Shaping a nanobody against a Thermodesulfobacteriota cytotoxin

The target is a cytotoxin from Thermodesulfobacteriota, or possibly one domain of it, and the binder is a 123-residue nanobody.

Target sequence: MDSKRTKAFKSLFNNLPDNIKESARKQYKVFLENQSHPSLRRKQVGSTRNNRFKVYEVTICMGYRATYFRDEDVYVWFWIGTHDSFDKRY

Starting nanobody: QVQLVESGGGLVQAGGSLRLSCAASGRTDSLDVMGWFRQAPGKERESVAAIIKDIDISHYADSVKGRFTISRDNSKNTVYLQMNSLKPEDTAVYYCAAASDFGDWFGGGPAYWGQGTQVTVSS

Modelled complex:
């Protein structure tokens, strides 16, 4: 398993409150051990009817989410933030 | 502002190949994602291929994976789409597009678009 973080993800992460950064690090360790762990609440997020992007969200903590897409064994993390801003975006 | 100029469209037989190019000019330093959408008659515009420049990772629609390759010129703001093993269902207008990040590409859509170039694949 290989993970990459986009420039946008790194910027969003750096602007998080410290306690949220800690929650994100803990959830990433959980993700590395078991991508199906219930605390992740992993789900595929929306797409257009005819050409779906397979994008996944995971829960960081109450109110916070992160998103990735997968290319074979590479996980590309491209967004992290509040669930309210996530819902308005998708 | 950013301008995107496509080239390379045309008519080709099924099984053939085409190479699309897109040159970006203007203030491109904040654009991390470039690639192509396409729109066939009566269908919604769909993402085909994108490259995330800062990590050099590409994303492809399932329908083109293994047949199309996106690449870029390191010294220029130019991206290429090599389209091999073309099928009639690949017939569409292909649009170059650019976004500040992949979240915009996937979500609300790219901020910048080219004029589109027609690709027609005949039997």
């Amino acid at each position: 398993m290989d993970s990459k973080r986009t420039k946008a993800f790194k910027s969003l992460f750096n602007n998080l409150p410290d306690n949220i950064k800690e929650s994100a690090r803990k959830q990433y360790k959980v993700f590395l051990e078991n991508q199906s762990h219930p605390s992740l609440r992993r789900k595929q997020v929306g797409s257009t009817r005819n050409n779906r992007f397979k994008v996944y969200e995971v829960t960081i903590c109450m109110g916070y989410r992160a998103t990735y897409f997968r290319d074979e064994d590479v996980y590309v993390w491209f967004w992290i933030g509040t669930h309210d801003s996530f819902d308005k975006r998708y | 502002q950013v301008q995107l100029v496509e080239s390379g469209g045309g008519l080709v037989q099924a099984g053939g190949s085409l190479r699309l190019s897109c040159a970006a000019s203007g203030r491109t330093d904040s654009l991390d994602v470039m690639g192509w959408f396409r729109q066939a008659p009566g269908k919604e515009r769909e993402s085909v291929a994108a490259i995330i420049k800062d990590i050099d990772i590409s994303h492809y629609a399932d329908s083109v994976k293994g047949r199309f390759t996106i690449s870029r010129d390191n010294s220029k703001n130019t991206v290429y789409l090599q389209m091999n093993s073309l099928k009639p269902e690949d017939t569409a207008v292909y649009y170059c597009a650019a976004a500040s990040d992949f979240g915009d590409w996937f979500g609300g859509g790219p901020a910048y678009w080219g004029q589109g170039t027609q690709v027609t694949v005949s039997s």

The target's site includes strand residues F53, V55, F69 and F78, loop residues V45 and Y90, and charged side chains such as K54, D71 and R89. The starting nanobody meets it with CDR2, CDR3 and part of its framework. Numbering runs sequentially along each chain, with no antibody scheme. All structures and outcomes here are computed, so each verdict rests on a prediction and not on an assay. Each step edits the nanobody and is compared with the current lead, initially the starting design.

1. G103->A/W105->F edits CDR3, where G103 grazes target F78, R89 and Y90, and W105 rests on target F53. The pair is computed to be favorable and becomes the current lead. A103 packs against target F78 and W79, F105 keeps the F53 contact, and framework S47 gains hydrogen bonds to the target backbone at N50 and R52. The added methyl plausibly fills a small hydrophobic gap, though neither edit can be credited alone.

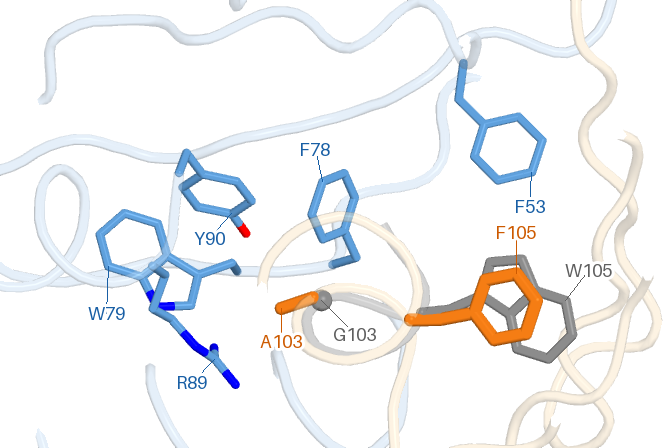
G103->A/W105->F is shown with old side chains in gray, new ones in orange, and target F53, F78, W79, R89 and Y90 in blue. Here and below, any dashes link polar atoms that lie close in one sampled model; the text follows the consensus of the predictions, so the two can differ.

2. S58->Y/G108->S alters a CDR2 serine that brushes target F69 and D71 and a CDR3 glycine that brushes target R89. The result is computed to be strongly unfavorable, and the current lead stays. No reliable binding pose emerges. Tyrosine may be too bulky, or the loop may need glycine's flexibility.

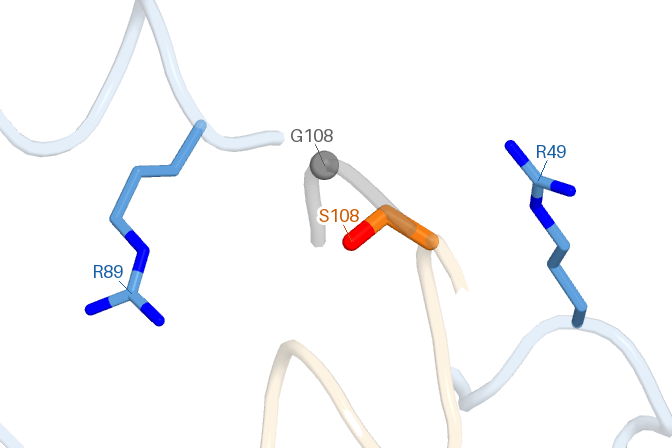
G108->S is shown near target R49 and R89.

3. S58->T/F106->Y/G107->I changes the same serine and two CDR3 residues. F106 lies against target V45, N51, F53, V55 and Y90, while G107 only skims N51, R89 and Y90. This combination is computed to be highly unfavorable and is dropped. Y106 retains F53 but loses its other packing, and its backbone hydrogen bond moves from target N51 to T48. I107 meets target T48 and Y90, and T58 hardly reaches the target. A hydroxyl may suit the largely nonpolar pocket around binder position 106 poorly, although the other edits could share the blame.

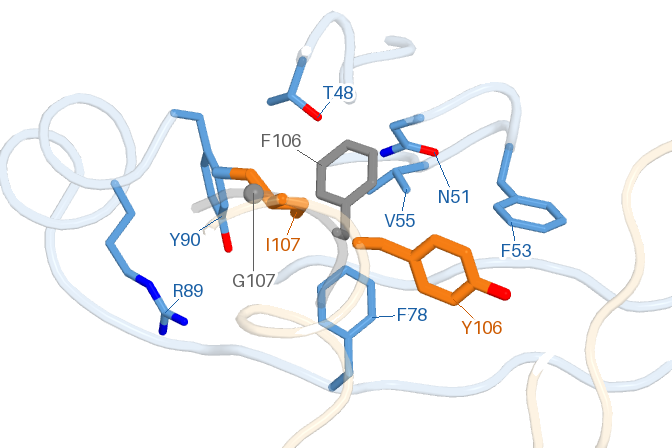
F106->Y/G107->I is shown among target T48, N51, F53, V55, F78, R89 and Y90.

4. A103->V/D104->V/F105->Y replaces a CDR3 stretch that packs on target F78 and W79, forms a salt bridge with R89, and leans on F53, respectively. Computed to be strongly unfavorable, it is set aside. V103 shifts to target Y90, V104 and Y105 find no lasting partner, and framework contacts with target R52 and F53 disappear. Valine cannot pair with arginine, and the loop as a whole seems to be displaced.

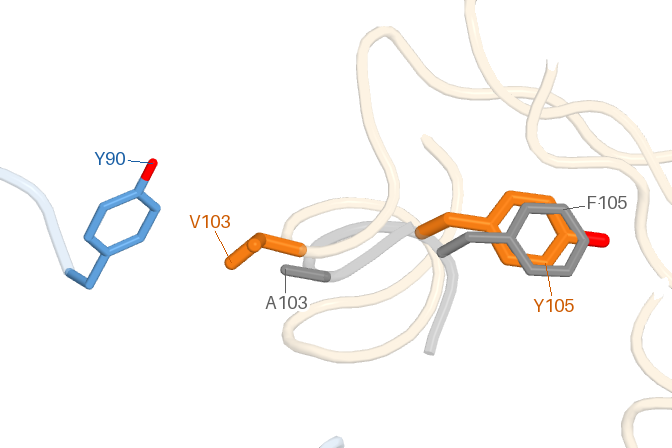
A103->V/F105->Y is shown near target Y90, with the old binder laid onto the new pose.

5. F105->T swaps the CDR3 ring resting on target F53 for a small polar side chain. The edit is computed to be very unfavorable and is rejected. The complex no longer has a dependable pose. Tryptophan and phenylalanine both reach F53, which suggests that this position needs a broad nonpolar face.

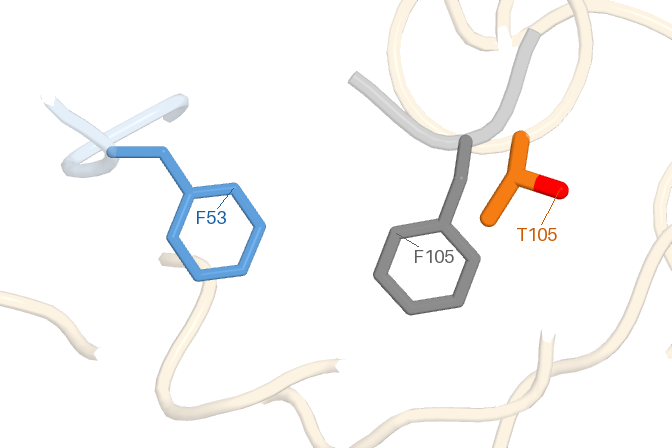
F105->T is shown beside target F53, with the variant laid onto the earlier design's pose.

6. I52->Y/D101->Y puts tyrosines where CDR2 packs on target T6 and F69 and where CDR3 touches target A8. The change is computed to be strongly unfavorable, leaving the current lead in place. The prediction settles on no clear arrangement. Either ring could crowd a site that already accommodates a smaller residue.

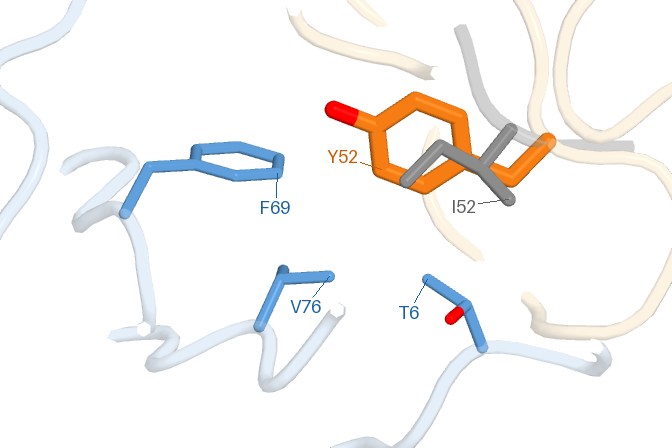
I52->Y is shown with target T6, F69 and V76.

7. F102->Y/A103->Q edits CDR3 residues that lie against target aromatics, F102 on F53, F69 and F78, and A103 on F78 and W79. Together they are computed to be deeply unfavorable and are discarded. No trustworthy pose is found. Both add polar groups to a hydrophobic patch, where shedding water is probably costly.

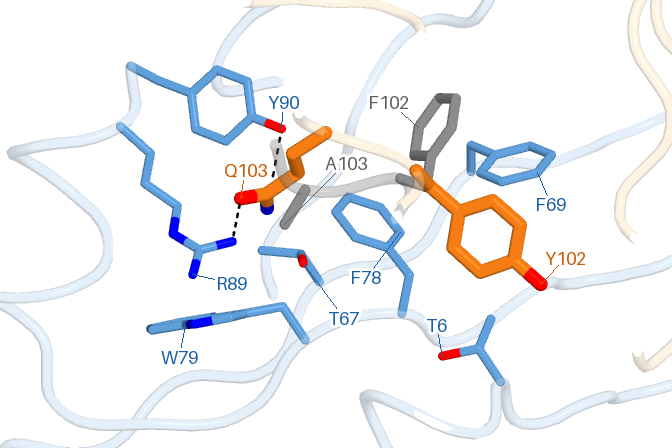
F102->Y/A103->Q is shown with target T6, T67, F69, F78, W79, R89 and Y90.

8. D54->T replaces a CDR2 aspartate that packs on target K7 and hydrogen-bonds to its backbone. This edit is computed to be favorable and joins the current lead. T54 makes only a glancing contact with K7, while binder A103 gains a backbone hydrogen bond to target Y90. The local contacts do not explain the gain, but the bond to K7 appears dispensable.

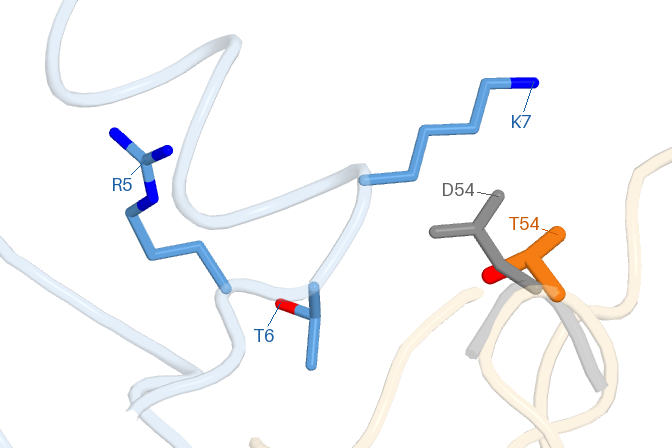
D54->T is shown beside target R5, T6 and K7.

9. I55->V shortens a CDR2 side chain in light contact with target K4, R5, T6 and V76. The outcome is computed to be strongly unfavorable, so I55 stays. V55 packs on target K4 and R5 and makes a backbone hydrogen bond to K4. Elsewhere, binder S47 loses its bonds to target N50 and R52, and binder A50 leaves target F53. A closer fit at this edge may tilt the nanobody away from the other side of the site.

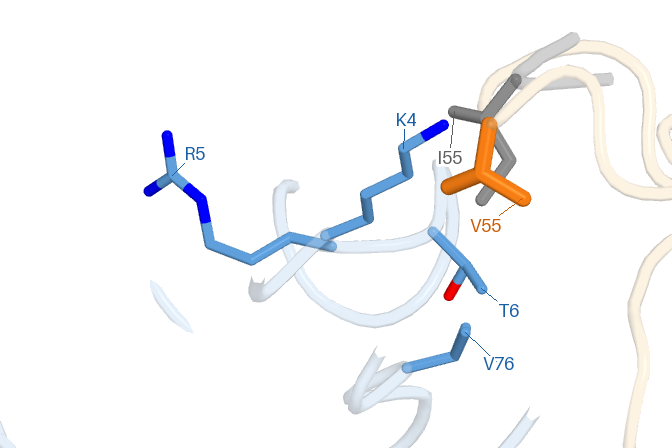
I55->V is shown with target K4, R5, T6 and V76.

10. I57->A trims a CDR2 residue that packs on target K4, F69, D71 and V76. It is computed to be highly unfavorable, and the current lead is unchanged. No convincing pose remains. In this design, the packing supplied by isoleucine is probably needed to hold CDR2 against the target's strands.

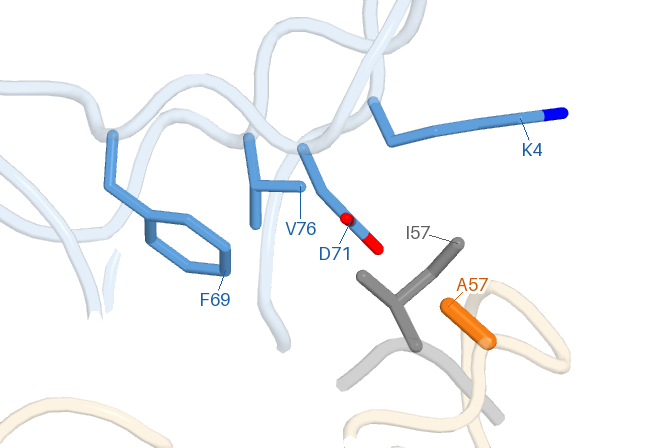
I57->A is shown with target K4, F69, D71 and V76.

11. S58->T/A103->N/D104->N combines an edit near target F69 and D71 with two in CDR3. A103 packs on target F78 and W79 and bonds through its backbone to Y90, and D104 pairs with target R89. The set is computed to be very unfavorable and is not kept. Its pose is unresolved. Losing the charge pair and placing an amide against aromatic rings are both plausible causes.

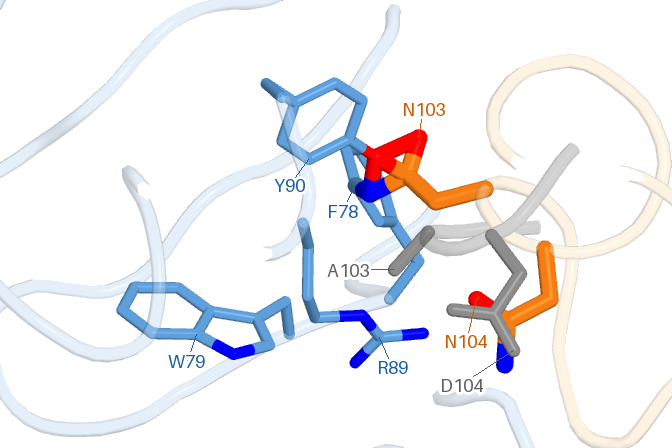
A103->N/D104->N is shown with target F78, W79, R89 and Y90.

12. A103->F places a ring where the CDR3 methyl meets target F78 and W79. The substitution is computed to be strongly unfavorable, and alanine stays. The nanobody has no well-defined placement. Since phenylalanine is hydrophobic like its surroundings, size is the likely obstacle.

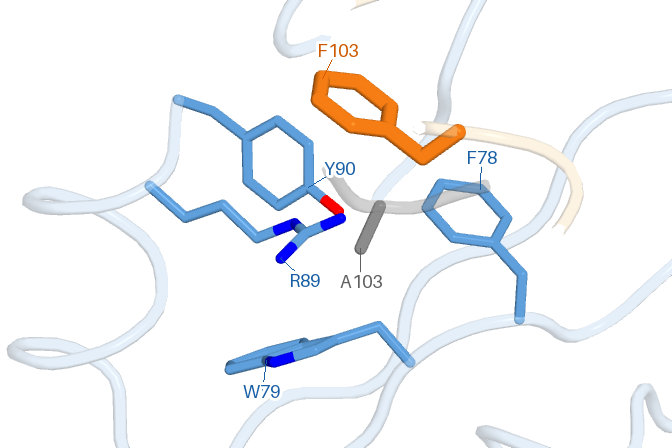
A103->F is shown with target F78, W79, R89 and Y90.

13. A103->R puts a long, positive side chain at the same spot beside target F78 and W79. This too is computed to be strongly unfavorable and is dropped. R103 packs on target F78 and F86 but brings its charge close to target R89, and framework E46 loses its salt bridge with target R52. Repulsion probably adds to the crowding suggested by the other residues larger than alanine.

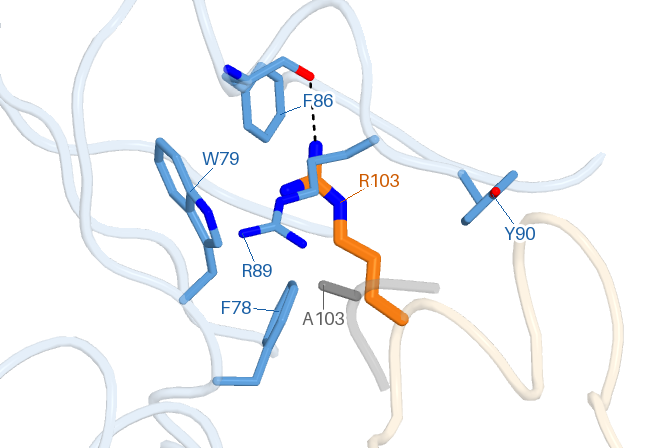
A103->R is shown among target F78, W79, F86, R89 and Y90.

14. S58->R lengthens the CDR2 serine that skims target F69 and D71. The edit is computed to be highly unfavorable, so the current lead holds. R58 forms no salt bridge with D71 and scarcely contacts it. Binder H59 loses its hydrogen bond to the backbone of target K54, and binder F106 leaves target V45. A larger residue here may disturb its neighbors, which would also fit the tyrosine and threonine variants.

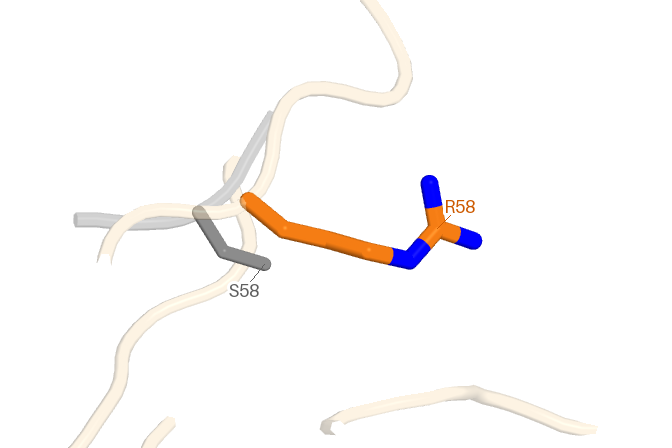
S58->R is shown with no target residue close enough to draw.

15. A50->W/D104->S/F106->V changes a CDR2 contact with target F53, the CDR3 salt bridge to target R89, and the ring nestled among target V45, G46, N51, F53, V55 and Y90. Computed to be very unfavorable, the variant is abandoned. W50 reaches target F53 and F69, and S104 hydrogen-bonds to R89, but V106 holds no stable contact and the framework salt bridge to target R52 breaks. The vacated pocket is a likely cost, though it cannot be separated from the other changes.

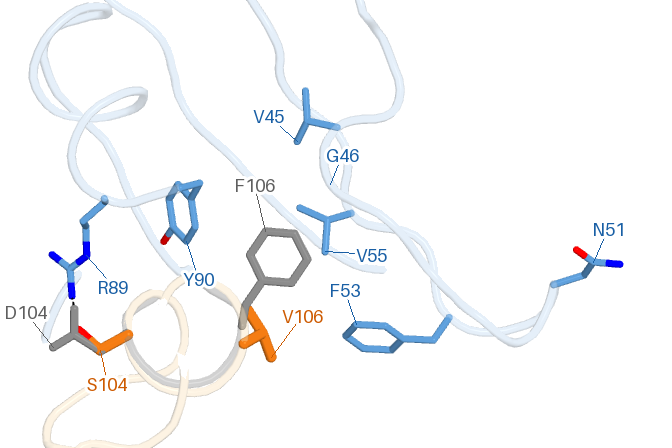
D104->S/F106->V is shown with target V45, G46, N51, F53, V55, R89 and Y90.

16. T54->D/I57->A/G107->F restores the aspartate beside target K7, trims the isoleucine on target K4, F69, D71 and V76, and enlarges the CDR3 glycine that grazes target N51, R89 and Y90. The combination is computed to be favorable and becomes the current lead. F107 packs on target V45, F78, F86 and Y90, A57 keeps only V76, and D54 still just brushes K7. Binder I55, S58 and D104 gain backbone hydrogen bonds to target K4, D71 and Y90, respectively. Binder D101 loses a salt bridge to R89, and binder A103 and F106 give up interactions with Y90. The new aromatic packing may offset the trimming that is unfavorable alone in step 10, but no variant isolates G107->F.

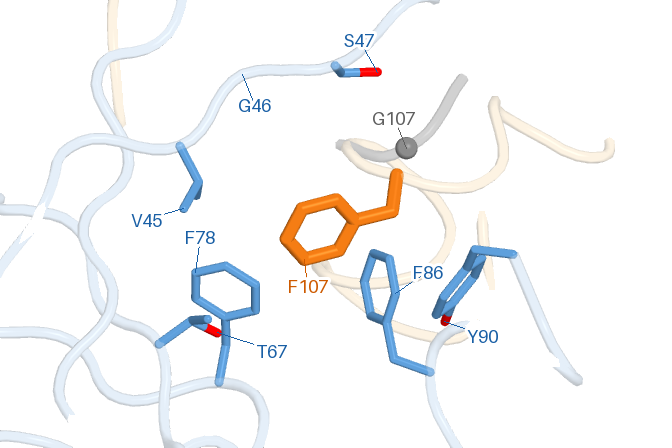
G107->F is shown among target V45, G46, S47, T67, F78, F86 and Y90.

The best design overall is that of step 16, which differs from the start by I57->A/G103->A/W105->F/G107->F, with position 54 back at aspartate. It is computed to be far more favorable than the starting nanobody, and its interface is predicted with confidence.

Final nanobody: QVQLVESGGGLVQAGGSLRLSCAASGRTDSLDVMGWFRQAPGKERESVAAIIKDIDASHYADSVKGRFTISRDNSKNTVYLQMNSLKPEDTAVYYCAAASDFADFFFGGPAYWGQGTQVTVSS

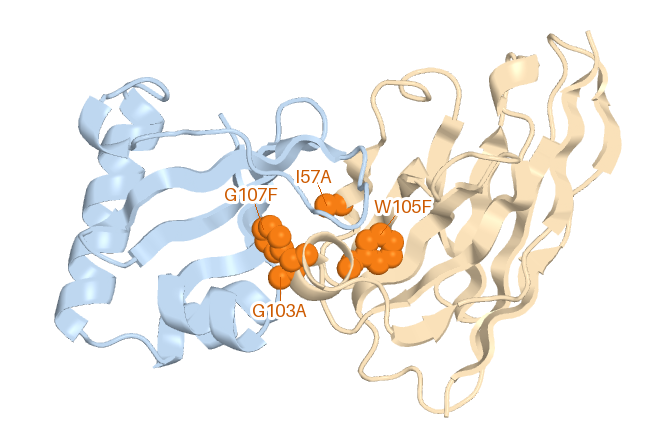
The whole final complex shows the target in pale blue, the nanobody in pale orange, and side chains that differ from the start as orange spheres.

For this target, the predictions favor a CDR3 that lays nonpolar rings over the aromatic surface: binder F102 on target F53, F69 and F78, F105 on F53, F106 by F53 and V55, and F107 among V45, F78, F86 and Y90. Binder position 103 suits a small methyl against target F78 and W79. Around this core, the preferred design pairs binder D104, E46 and D62 with target R89, R52 and K54, respectively, while binder S47 and H59 supply hydrogen bonds and pack on target F53. In CDR2, the predictions favor isoleucine at 52 and 55 and serine at 58, with alanine at 57 accepted only alongside the edits of step 16.

The changes to avoid, by the same predictions, are bulk or positive charge at binder position 103, a small polar residue at 105, and larger side chains at 58. Adding hydroxyls to the CDR3 rings, shrinking F106 and removing the charge of D104 also look risky, although each is tested only in combination with other edits.